# Substitutions in a nanobody designed against a Pedobacter VRR-NUC domain-containing protein

The target was a VRR-NUC domain-containing protein from Pedobacter.

Target sequence: MPLEQPLTFTSEAAMQAAVFQYFWNNHPVTRRRIFHVPNGGSRNKIEAVQLRAQGVVKGITDLICLGDKGFFAIELKVNGGVVSTEQKEIHSLWRSLGHKVYVCWSYEETVEVINKEFNLC

Starting nanobody, numbered sequentially along the chain: QVQLVESGGGLVQAGGSLRLSCAVSGRYADNLDMGWFRQAPGKEREFVAGIRWSGRRTYVADSAKGRFTISRDNAKNSVYLQMDSLKPEDTALYYCAADYDLAPDRFGREKKWDYWGQGTQVTVSS

This is the structural model for those sequences.
């Protein structure tokens, strides 16, 4: 059966924004329970050292979610994306501690996961 | 630790059908991408079919397209390979494989899969 993809994104940031806005607008129960921890972007070397000292950790997932059954995390990827070594290490660690980590390669896959974890229609 | 156990192999005549099963155990079994590989005598192991942890996307090797269907039942922690229109060249040891969230274009790369079953023999007679 062919898979239909009505929303196609070339940027992780654009897909992340679409997911976040969808849940904020359509499922108010998820507000303040789905959020992003900024941990990337271009920065000079001195600033990067200071941010790491303040607790910025490379490889943290794109979305942090507090569902009814506890914490789960979502890493978003667009086609051609790569799960970095730092991301794999974080994902493995969190899974070993008993937390679910999802790596999602589409908007639809991401929405399905969040719907499931929040027991939404 | 993830463990995979294949079953359902056997002897079948050409044109027949067979359904392989892979029972998956371990923490977060429903978060694993799953695949089937096969190895014929004297040949390298080759990709047959794969399915995303979500079940929303499947991948089937060209040699199996239209004949083999992969599916999963997360309630039973099981993955299935339905093999129809079997040919003698499908004779091989079939392996179930698993990994956490492979990139979609990496499903065919044998070395990217971390967990493997012991294999189940499929023999297709003329």
């Amino acid at each position: 059966m062919p898979l239909e993809q009505p929303l196609t994104f070339t940027s992780e940031a654009a897909m992340q924004a679409a997911v976040f806005q969808y849940f904020w607008n359509n499922h108010p129960v998820t507000r303040r329970r789905i959020f992003h921890v900024p941990n990337g972007g271009s920065r000079n070397k001195i600033e990067a050292v200071q941010l790491r000292a303040q607790g910025v950790v490379k490889g943290i997932t794109d979305l942090i979610c507090l569902g009814d059954k506890g914490f789960f995390a979502i890493e978003l990827k667009v086609n051609g994306g790569v799960v970095s070594t730092e991301q794999k290490e974080i994902h493995s660690l969190w899974r070993s501690l008993g937390h679910k980590v999802y790596v999602c390669w589409s908007y639809e896959e991401t929405v399905e996961v969040i719907n499931k974890e929040f027991n939404l229609c | 630790q993830v463990q995979l156990v294949e079953s359902g192999g056997g002897l079948v005549q050409a044109g027949g059908s067979l359904r392989l099963s892979c029972a998956v155990s371990g923490r977060y079994a429903d978060n694993l991408d799953m695949g089937w590989f096969r190895q014929a005598p004297g040949k390298e192991r080759e990709f047959v079919a794969g399915i995303r942890w979500s079940g929303r996307r499947t991948y089937v090797a060209d040699s199996a397209k239209g004949r083999f269907t992969i599916s999963r039942d997360n309630a039973k922690n099981s993955v299935y390979l339905q093999m129809d229109s079997l040919k003698p060249e499908d004779t091989a040891l079939y392996y179930c494989a698993a990994d956490y969230d492979l990139a979609p274009d990496r499903f065919g790369r044998e070395k990217k899969w971390d967990y493997w079953g012991q294999g189940t023999q499929v023999t297709v007679s003329s």

All structures and changes in binding described here were computed, and none was measured experimentally.

## Tyrosine 28 to glycine, arginine 57 to lysine and tyrosine 100 to valine

These substitutions, one in each of the nanobody's binding loops (CDRs), lowered predicted affinity. Neither the starting design nor the variant could be placed reliably on the target, so contacts could not explain the fall. The starting design remained the running best.

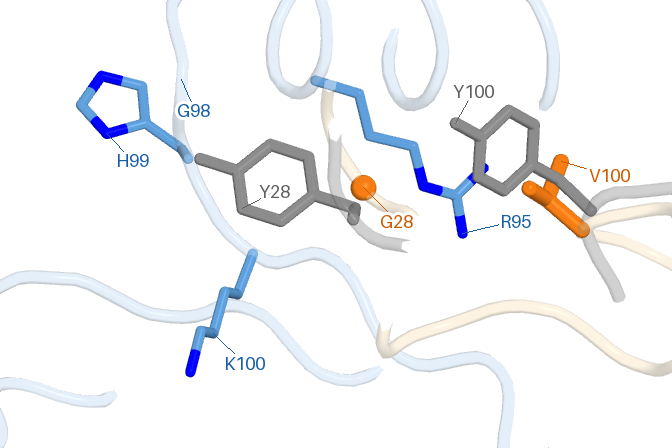
Tyrosine 28 to glycine and tyrosine 100 to valine, with old side chains in gray, new ones in orange, and target Arg95, Gly98, His99 and Lys100 in blue. These views use one predicted model apiece and draw its polar contacts as dashes; the text counts only contacts that most of the models share.

## Arginine 52 to tyrosine, arginine 56 to alanine and aspartate 101 to tryptophan

Predicted affinity fell with this combination too. It removed three charged side chains from CDR2 and CDR3, but the nanobody's position on the target stayed too uncertain to interpret. The starting design was kept.

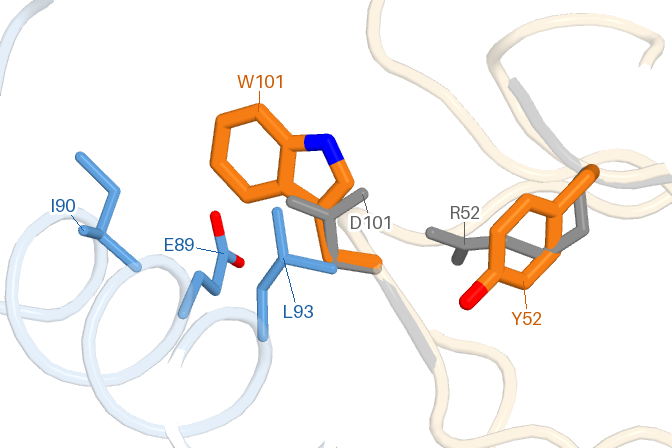
Aspartate 101 to tryptophan and arginine 52 to tyrosine, with target Glu89, Ile90 and Leu93 and the old binder superimposed on the new pose.

## Arginine 56 to leucine

Changing arginine 56 to leucine alone raised predicted affinity. The nanobody now had a defined position, with Leu56 in CDR2 lying against target Glu109 and Glu112, both in a helix. Arginine might seem the natural partner for glutamates, but their side chains also have nonpolar stems, which a compact leucine may cover well. This variant became the running best.

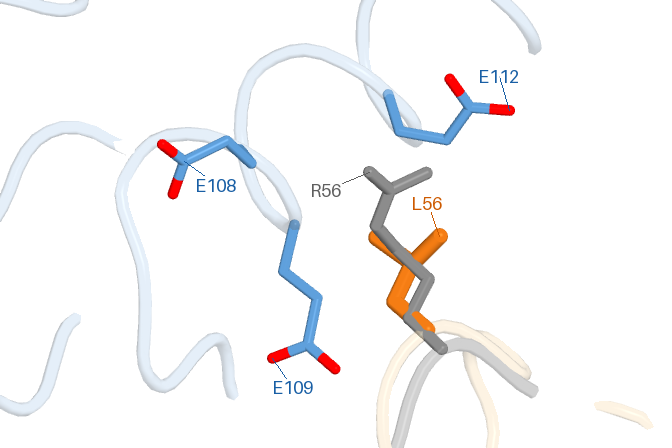
Arginine 56 to leucine, with target Glu108, Glu109 and Glu112.

## Tyrosine 28 to phenylalanine and asparagine 31 to threonine

With this pair of CDR1 substitutions, predicted affinity rose again. Phe28 kept the tyrosine's packing against target Arg95, Gly98, His99 and Lys100, but gave up its hydrogen bonds to the target backbone. Asn31 had bonded to the backbone of target Val101, whereas Thr31 rested against target Lys100 and Tyr102.

Elsewhere, binder Leu56 reached target Glu108, and binder Asp101 reached target Lys88. The added packing may have outweighed the lost bonds, although neither substitution was tested alone. Both were carried forward.

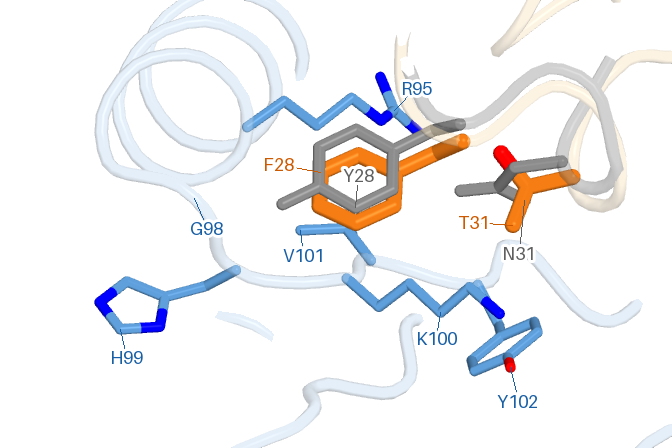
Tyrosine 28 to phenylalanine and asparagine 31 to threonine, with target Arg95 and Gly98 through Tyr102.

## Phenylalanine 28 to leucine, serine 54 to threonine and aspartate 101 to tyrosine

Predicted affinity fell sharply, and the variant was discarded. Leu28 kept the phenylalanine's partners. Tyr101 replaced a salt bridge to target Arg95 with a hydrogen bond and added contact with target Val103.

In CDR2, Thr54 lost the serine's hydrogen bond and packing with target Glu109, while binder Leu56 separated from target Glu108 and Glu109. Threonine's extra methyl group may have disturbed this loop's fit against the helix.

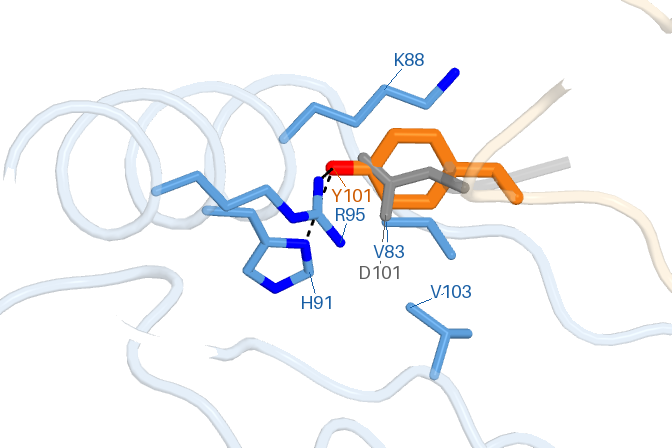
Aspartate 101 to tyrosine, with target Val83, Lys88, His91, Arg95 and Val103.

## Phenylalanine 28 to glutamine, alanine 103 to tyrosine and proline 104 to methionine

Together these caused a large fall in predicted affinity. Gln28 formed hydrogen bonds to the backbone of target Gly98 and His99, where the ring had packed. Binder Ala103 and Pro104 had both touched target Trp105, but Tyr103 lay against target Val83 and Lys88, and Met104 found no lasting partner. Lost nonpolar packing was a plausible cause. The running best was unchanged.

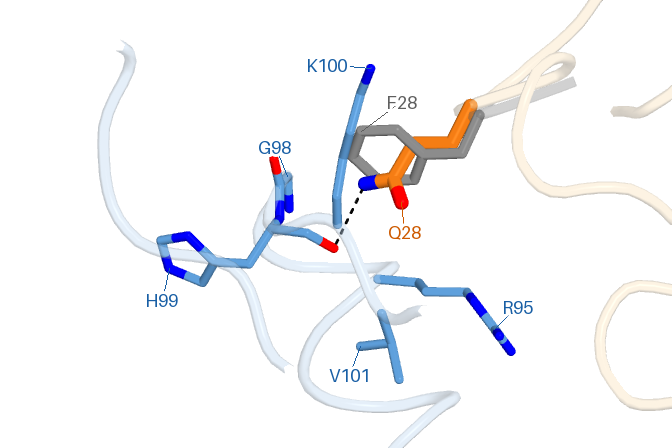
Phenylalanine 28 to glutamine, with target Arg95 and Gly98 through Val101.

## Arginine 27 to lysine, phenylalanine 28 to tryptophan and proline 104 to isoleucine

This variant's predicted affinity fell steeply, and it was set aside. In the running best, Arg27 bonded to the backbone of target Arg95 and Ser96, Phe28 covered the adjacent target loop, and Pro104 met target Trp105. The variant could not be positioned with confidence, so the loss could not be traced to a particular contact.

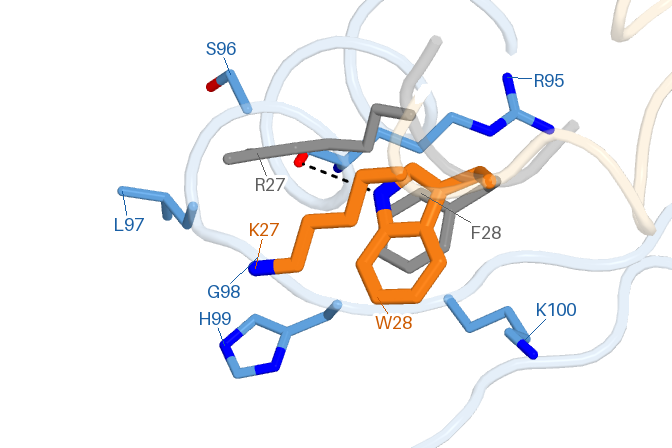
Phenylalanine 28 to tryptophan and arginine 27 to lysine, with target Arg95 through Lys100.

## Phenylalanine 28 to methionine, arginine 52 to tyrosine and tyrosine 100 to tryptophan

Predicted affinity again fell far below that of the running best, which was retained. Besides removing the Phe28 ring, the variant replaced Arg52, which had formed a salt bridge with target Glu109, and Tyr100, which had leaned on target Arg95. No reliable binding geometry emerged, leaving the new contacts unknown.

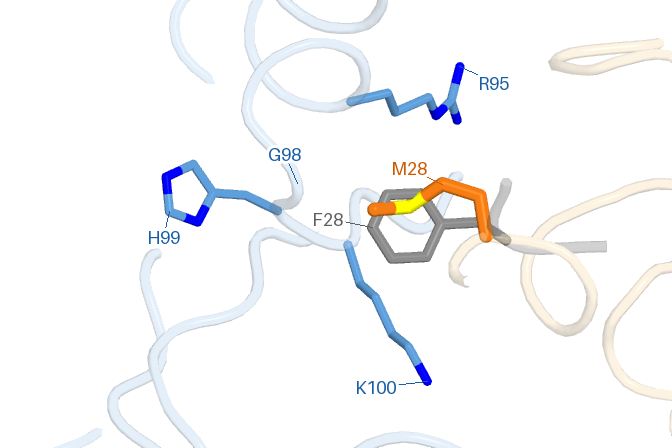
Phenylalanine 28 to methionine, with target Arg95, Gly98, His99 and Lys100.

## Alanine 29 to phenylalanine, tryptophan 53 to leucine and aspartate 101 to tyrosine

These substitutions raised predicted affinity and gave a new running best. Phe29, like the alanine, made no consistent target contact. Leu53 kept only target Tyr102 and Glu109 from the tryptophan's broader footprint. Tyr101 gave up the aspartate's salt bridge, but hydrogen-bonded to target His91 and Arg95 and packed against target Val83, Lys88, His91 and Val103. A ring with a polar tip may suit this mixed surface.

Binder Asp30 also gained packing with target Lys100 and a hydrogen bond to target Tyr102, although it approached the like-charged target Glu117. Tyr101 had earlier appeared in a sharp fall, so the accompanying substitutions evidently mattered.

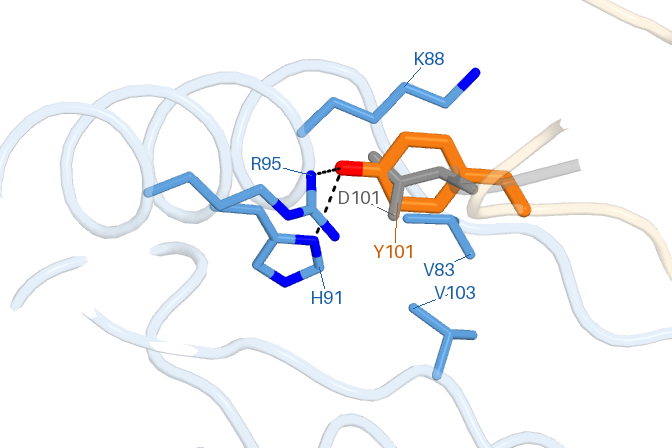
Aspartate 101 to tyrosine, shown with target Val83, Lys88, His91, Arg95 and Val103.

## Threonine 31 to leucine, tyrosine 101 to aspartate and alanine 103 to proline

A large fall in predicted affinity followed these changes, and none was kept. Leu31 and Pro103 retained their predecessors' partners. Asp101 recovered the salt bridge with target Arg95, but lost contact with target Lys88, His91 and Val103. This suggested that the tyrosine's broad contact was worth more than a charge pair, though the reversal was not isolated.

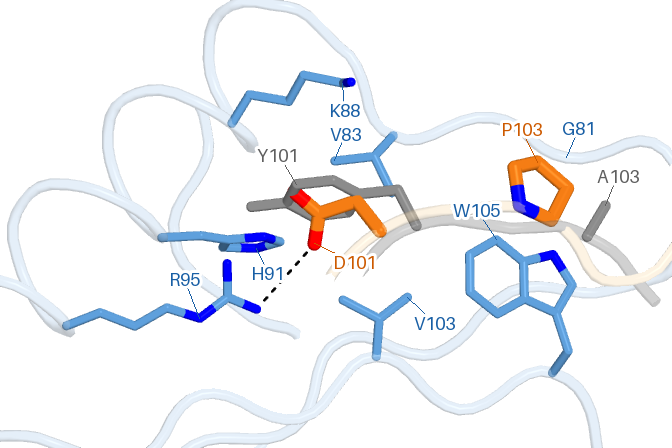
Tyrosine 101 to aspartate and alanine 103 to proline, with target residues including Val83, Lys88, His91, Arg95 and Trp105.

## Phenylalanine 28 to glutamine, threonine 31 to asparagine and proline 104 to valine

Predicted affinity fell markedly, so the running best stood. Gln28 and Asn31 both bonded to the target backbone, but their packing narrowed to target Arg95 and Lys100, respectively. Val104 still touched target Trp105, while binder Asp30 lost its bond to target Tyr102. New hydrogen bonds in CDR1 appeared to be poor compensation for lost packing.

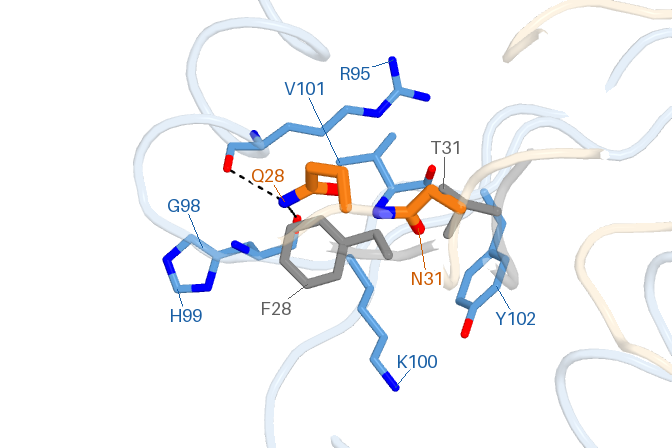
Threonine 31 to asparagine and phenylalanine 28 to glutamine, with target Arg95 and Gly98 through Tyr102.

## Aspartate 30 to glycine, arginine 52 to valine and leucine 53 to phenylalanine

This combination greatly lowered predicted affinity and was dropped. Gly30 forfeited the aspartate's salt bridge to target Lys100 and hydrogen bond to target Tyr102. Val52 only grazed target Glu109, the arginine's salt-bridge partner. Phe53 added contact with target Cys104 and Val113, but binder Ser54 let go of target Glu109. The polar losses probably outweighed the extra packing.

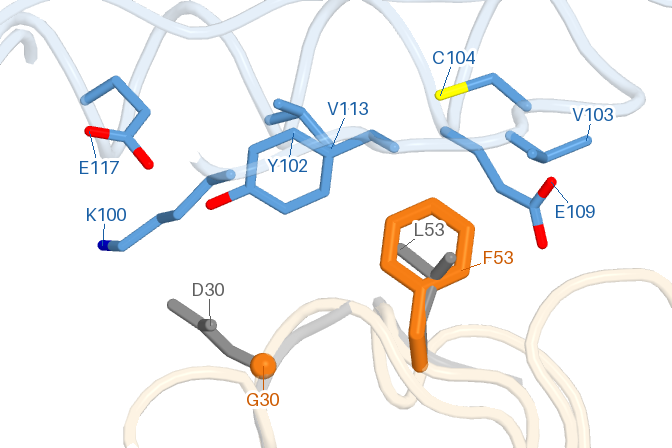
Leucine 53 to phenylalanine and aspartate 30 to glycine, with target residues including Lys100, Tyr102, Cys104, Glu109 and Val113.

## Arginine 27 to tyrosine, tyrosine 101 to arginine and leucine 102 to phenylalanine

Predicted affinity fell, leaving the running best in place. Tyr27 traded contact with target Gly98 for wider packing and bonds to the backbone of target His99 and Val101. However, Arg101 lost most of the tyrosine's contacts and set a positive charge beside target Lys88, a likely source of repulsion. Phe102 lacked the hydrogen bond that the leucine's backbone had made to target Trp105.

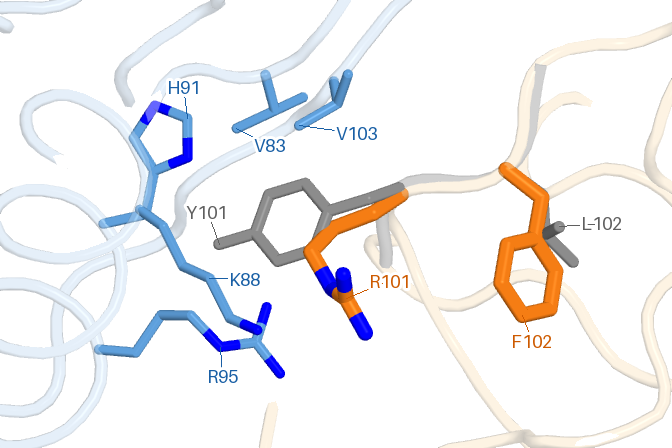
Tyrosine 101 to arginine and leucine 102 to phenylalanine, with target Val83, Lys88, His91, Arg95 and Val103.

## Aspartate 30 to glycine, leucine 53 to isoleucine and tyrosine 100 to arginine

Here predicted affinity fell steeply, and nothing was carried forward. Gly30 again lost the aspartate's polar links, and Arg100 lay against target Arg95 as the tyrosine had, now pairing like charges. Ile53 added contact with target Val113, but binder Ser54 lost its bond to target Glu109. Both repulsion and broken bonds may have contributed.

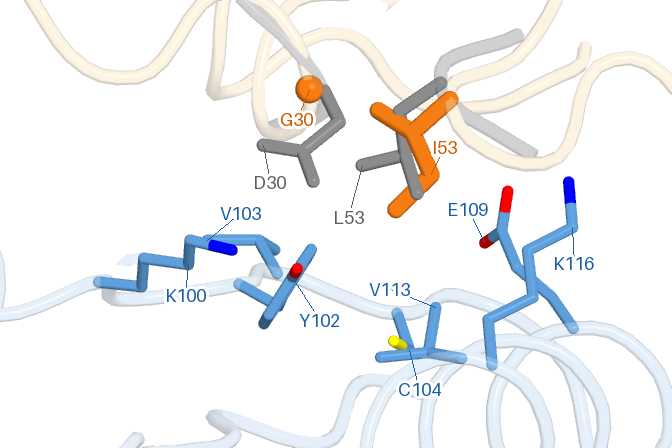
Leucine 53 to isoleucine and aspartate 30 to glycine, with target residues including Lys100, Tyr102, Glu109 and Val113.

## Arginine 52 to leucine, leucine 53 to valine and leucine 102 to phenylalanine

These substitutions lowered predicted affinity by a wide margin and were not kept. Leu52 touched target Trp105 instead of pairing with target Glu109, Val53 retained only target Tyr102, and Phe102 had no stable partner. The whole nanobody shifted, separating its Phe28 from target Lys100 and breaking the bond between its Asp30 and target Tyr102. The cost may therefore have been spread across the interface.

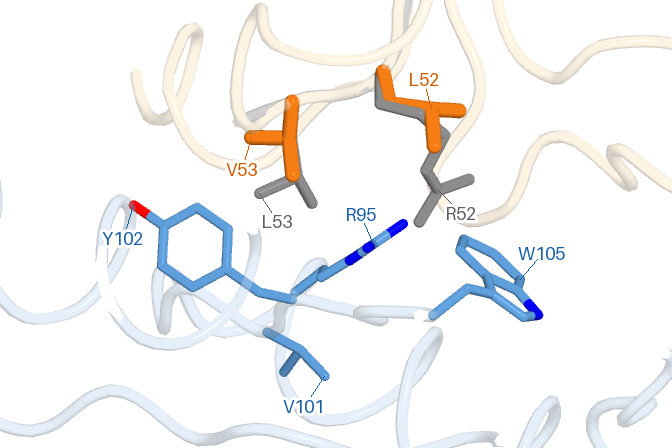
Leucine 53 to valine and arginine 52 to leucine, with target Arg95, Val101, Tyr102 and Trp105 and the old binder superimposed on the new pose.

## Arginine 52 to threonine, leucine 102 to threonine and alanine 103 to glycine

Predicted affinity rose with these substitutions, and all three were kept. Thr52 gave up the salt bridge and only brushed target Glu109. Thr102 lost the backbone hydrogen bond to target Trp105, which binder Gly103 scarcely reached. Binder Tyr101 also stopped packing against target His91. These losses did not explain the rise, but showed that the interactions were dispensable in this model.

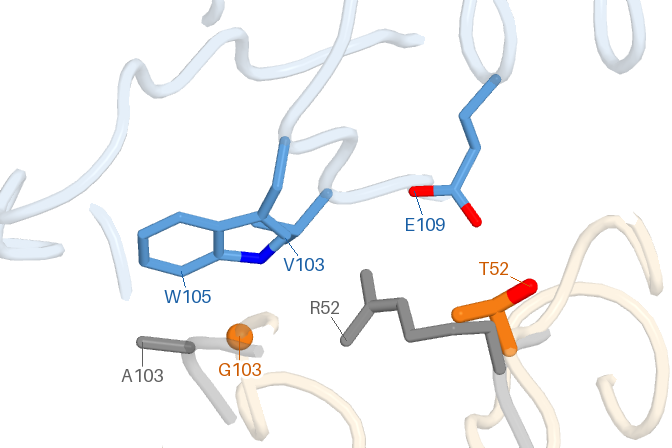
Arginine 52 to threonine and alanine 103 to glycine, with target Val103, Trp105 and Glu109.

## The final design and what the predictions favor

That last variant was the best overall, with a confidently modelled interface and predicted affinity far above that of the start. It had acquired Phe28, Phe29, Thr31, Thr52, Leu53, Leu56, Tyr101, Thr102 and Gly103.

Final sequence: QVQLVESGGGLVQAGGSLRLSCAVSGRFFDTLDMGWFRQAPGKEREFVAGITLSGLRTYVADSAKGRFTISRDNAKNSVYLQMDSLKPEDTALYYCAADYYTGPDRFGREKKWDYWGQGTQVTVSS

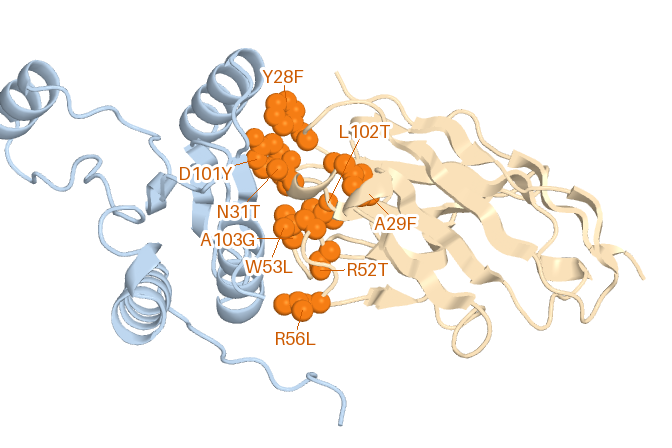
The final complex, with the target in pale blue, the binder in pale orange and side chains that differ from the start as orange spheres.

Only Leu56 was tested alone, so the other preferences are inferred from combinations.

In CDR1, the predictions favor phenylalanine at 28 against target Arg95 and Gly98 through Lys100, aspartate at 30 bonding to target Lys100 and Tyr102, and a compact threonine at 31 packing along target Lys100 through Tyr102.

In CDR2, they favor leucine at 53 against target Tyr102 and Glu109, and leucine at 56 against target Glu108 and Glu112. Between them, they favor a small, polar serine at 54, whose bond to target Glu109 was lost in several large falls.

In CDR3, they favor tyrosine at 100 against target Arg95, tyrosine at 101 for packing and for hydrogen bonds to target His91 and Arg95, and proline at 104 against target Trp105.

The predictions argue against arginine at binder positions 100 or 101, where the target is already positive, against glycine at 30, and against trading CDR1 packing for hydrogen bonds to the target backbone.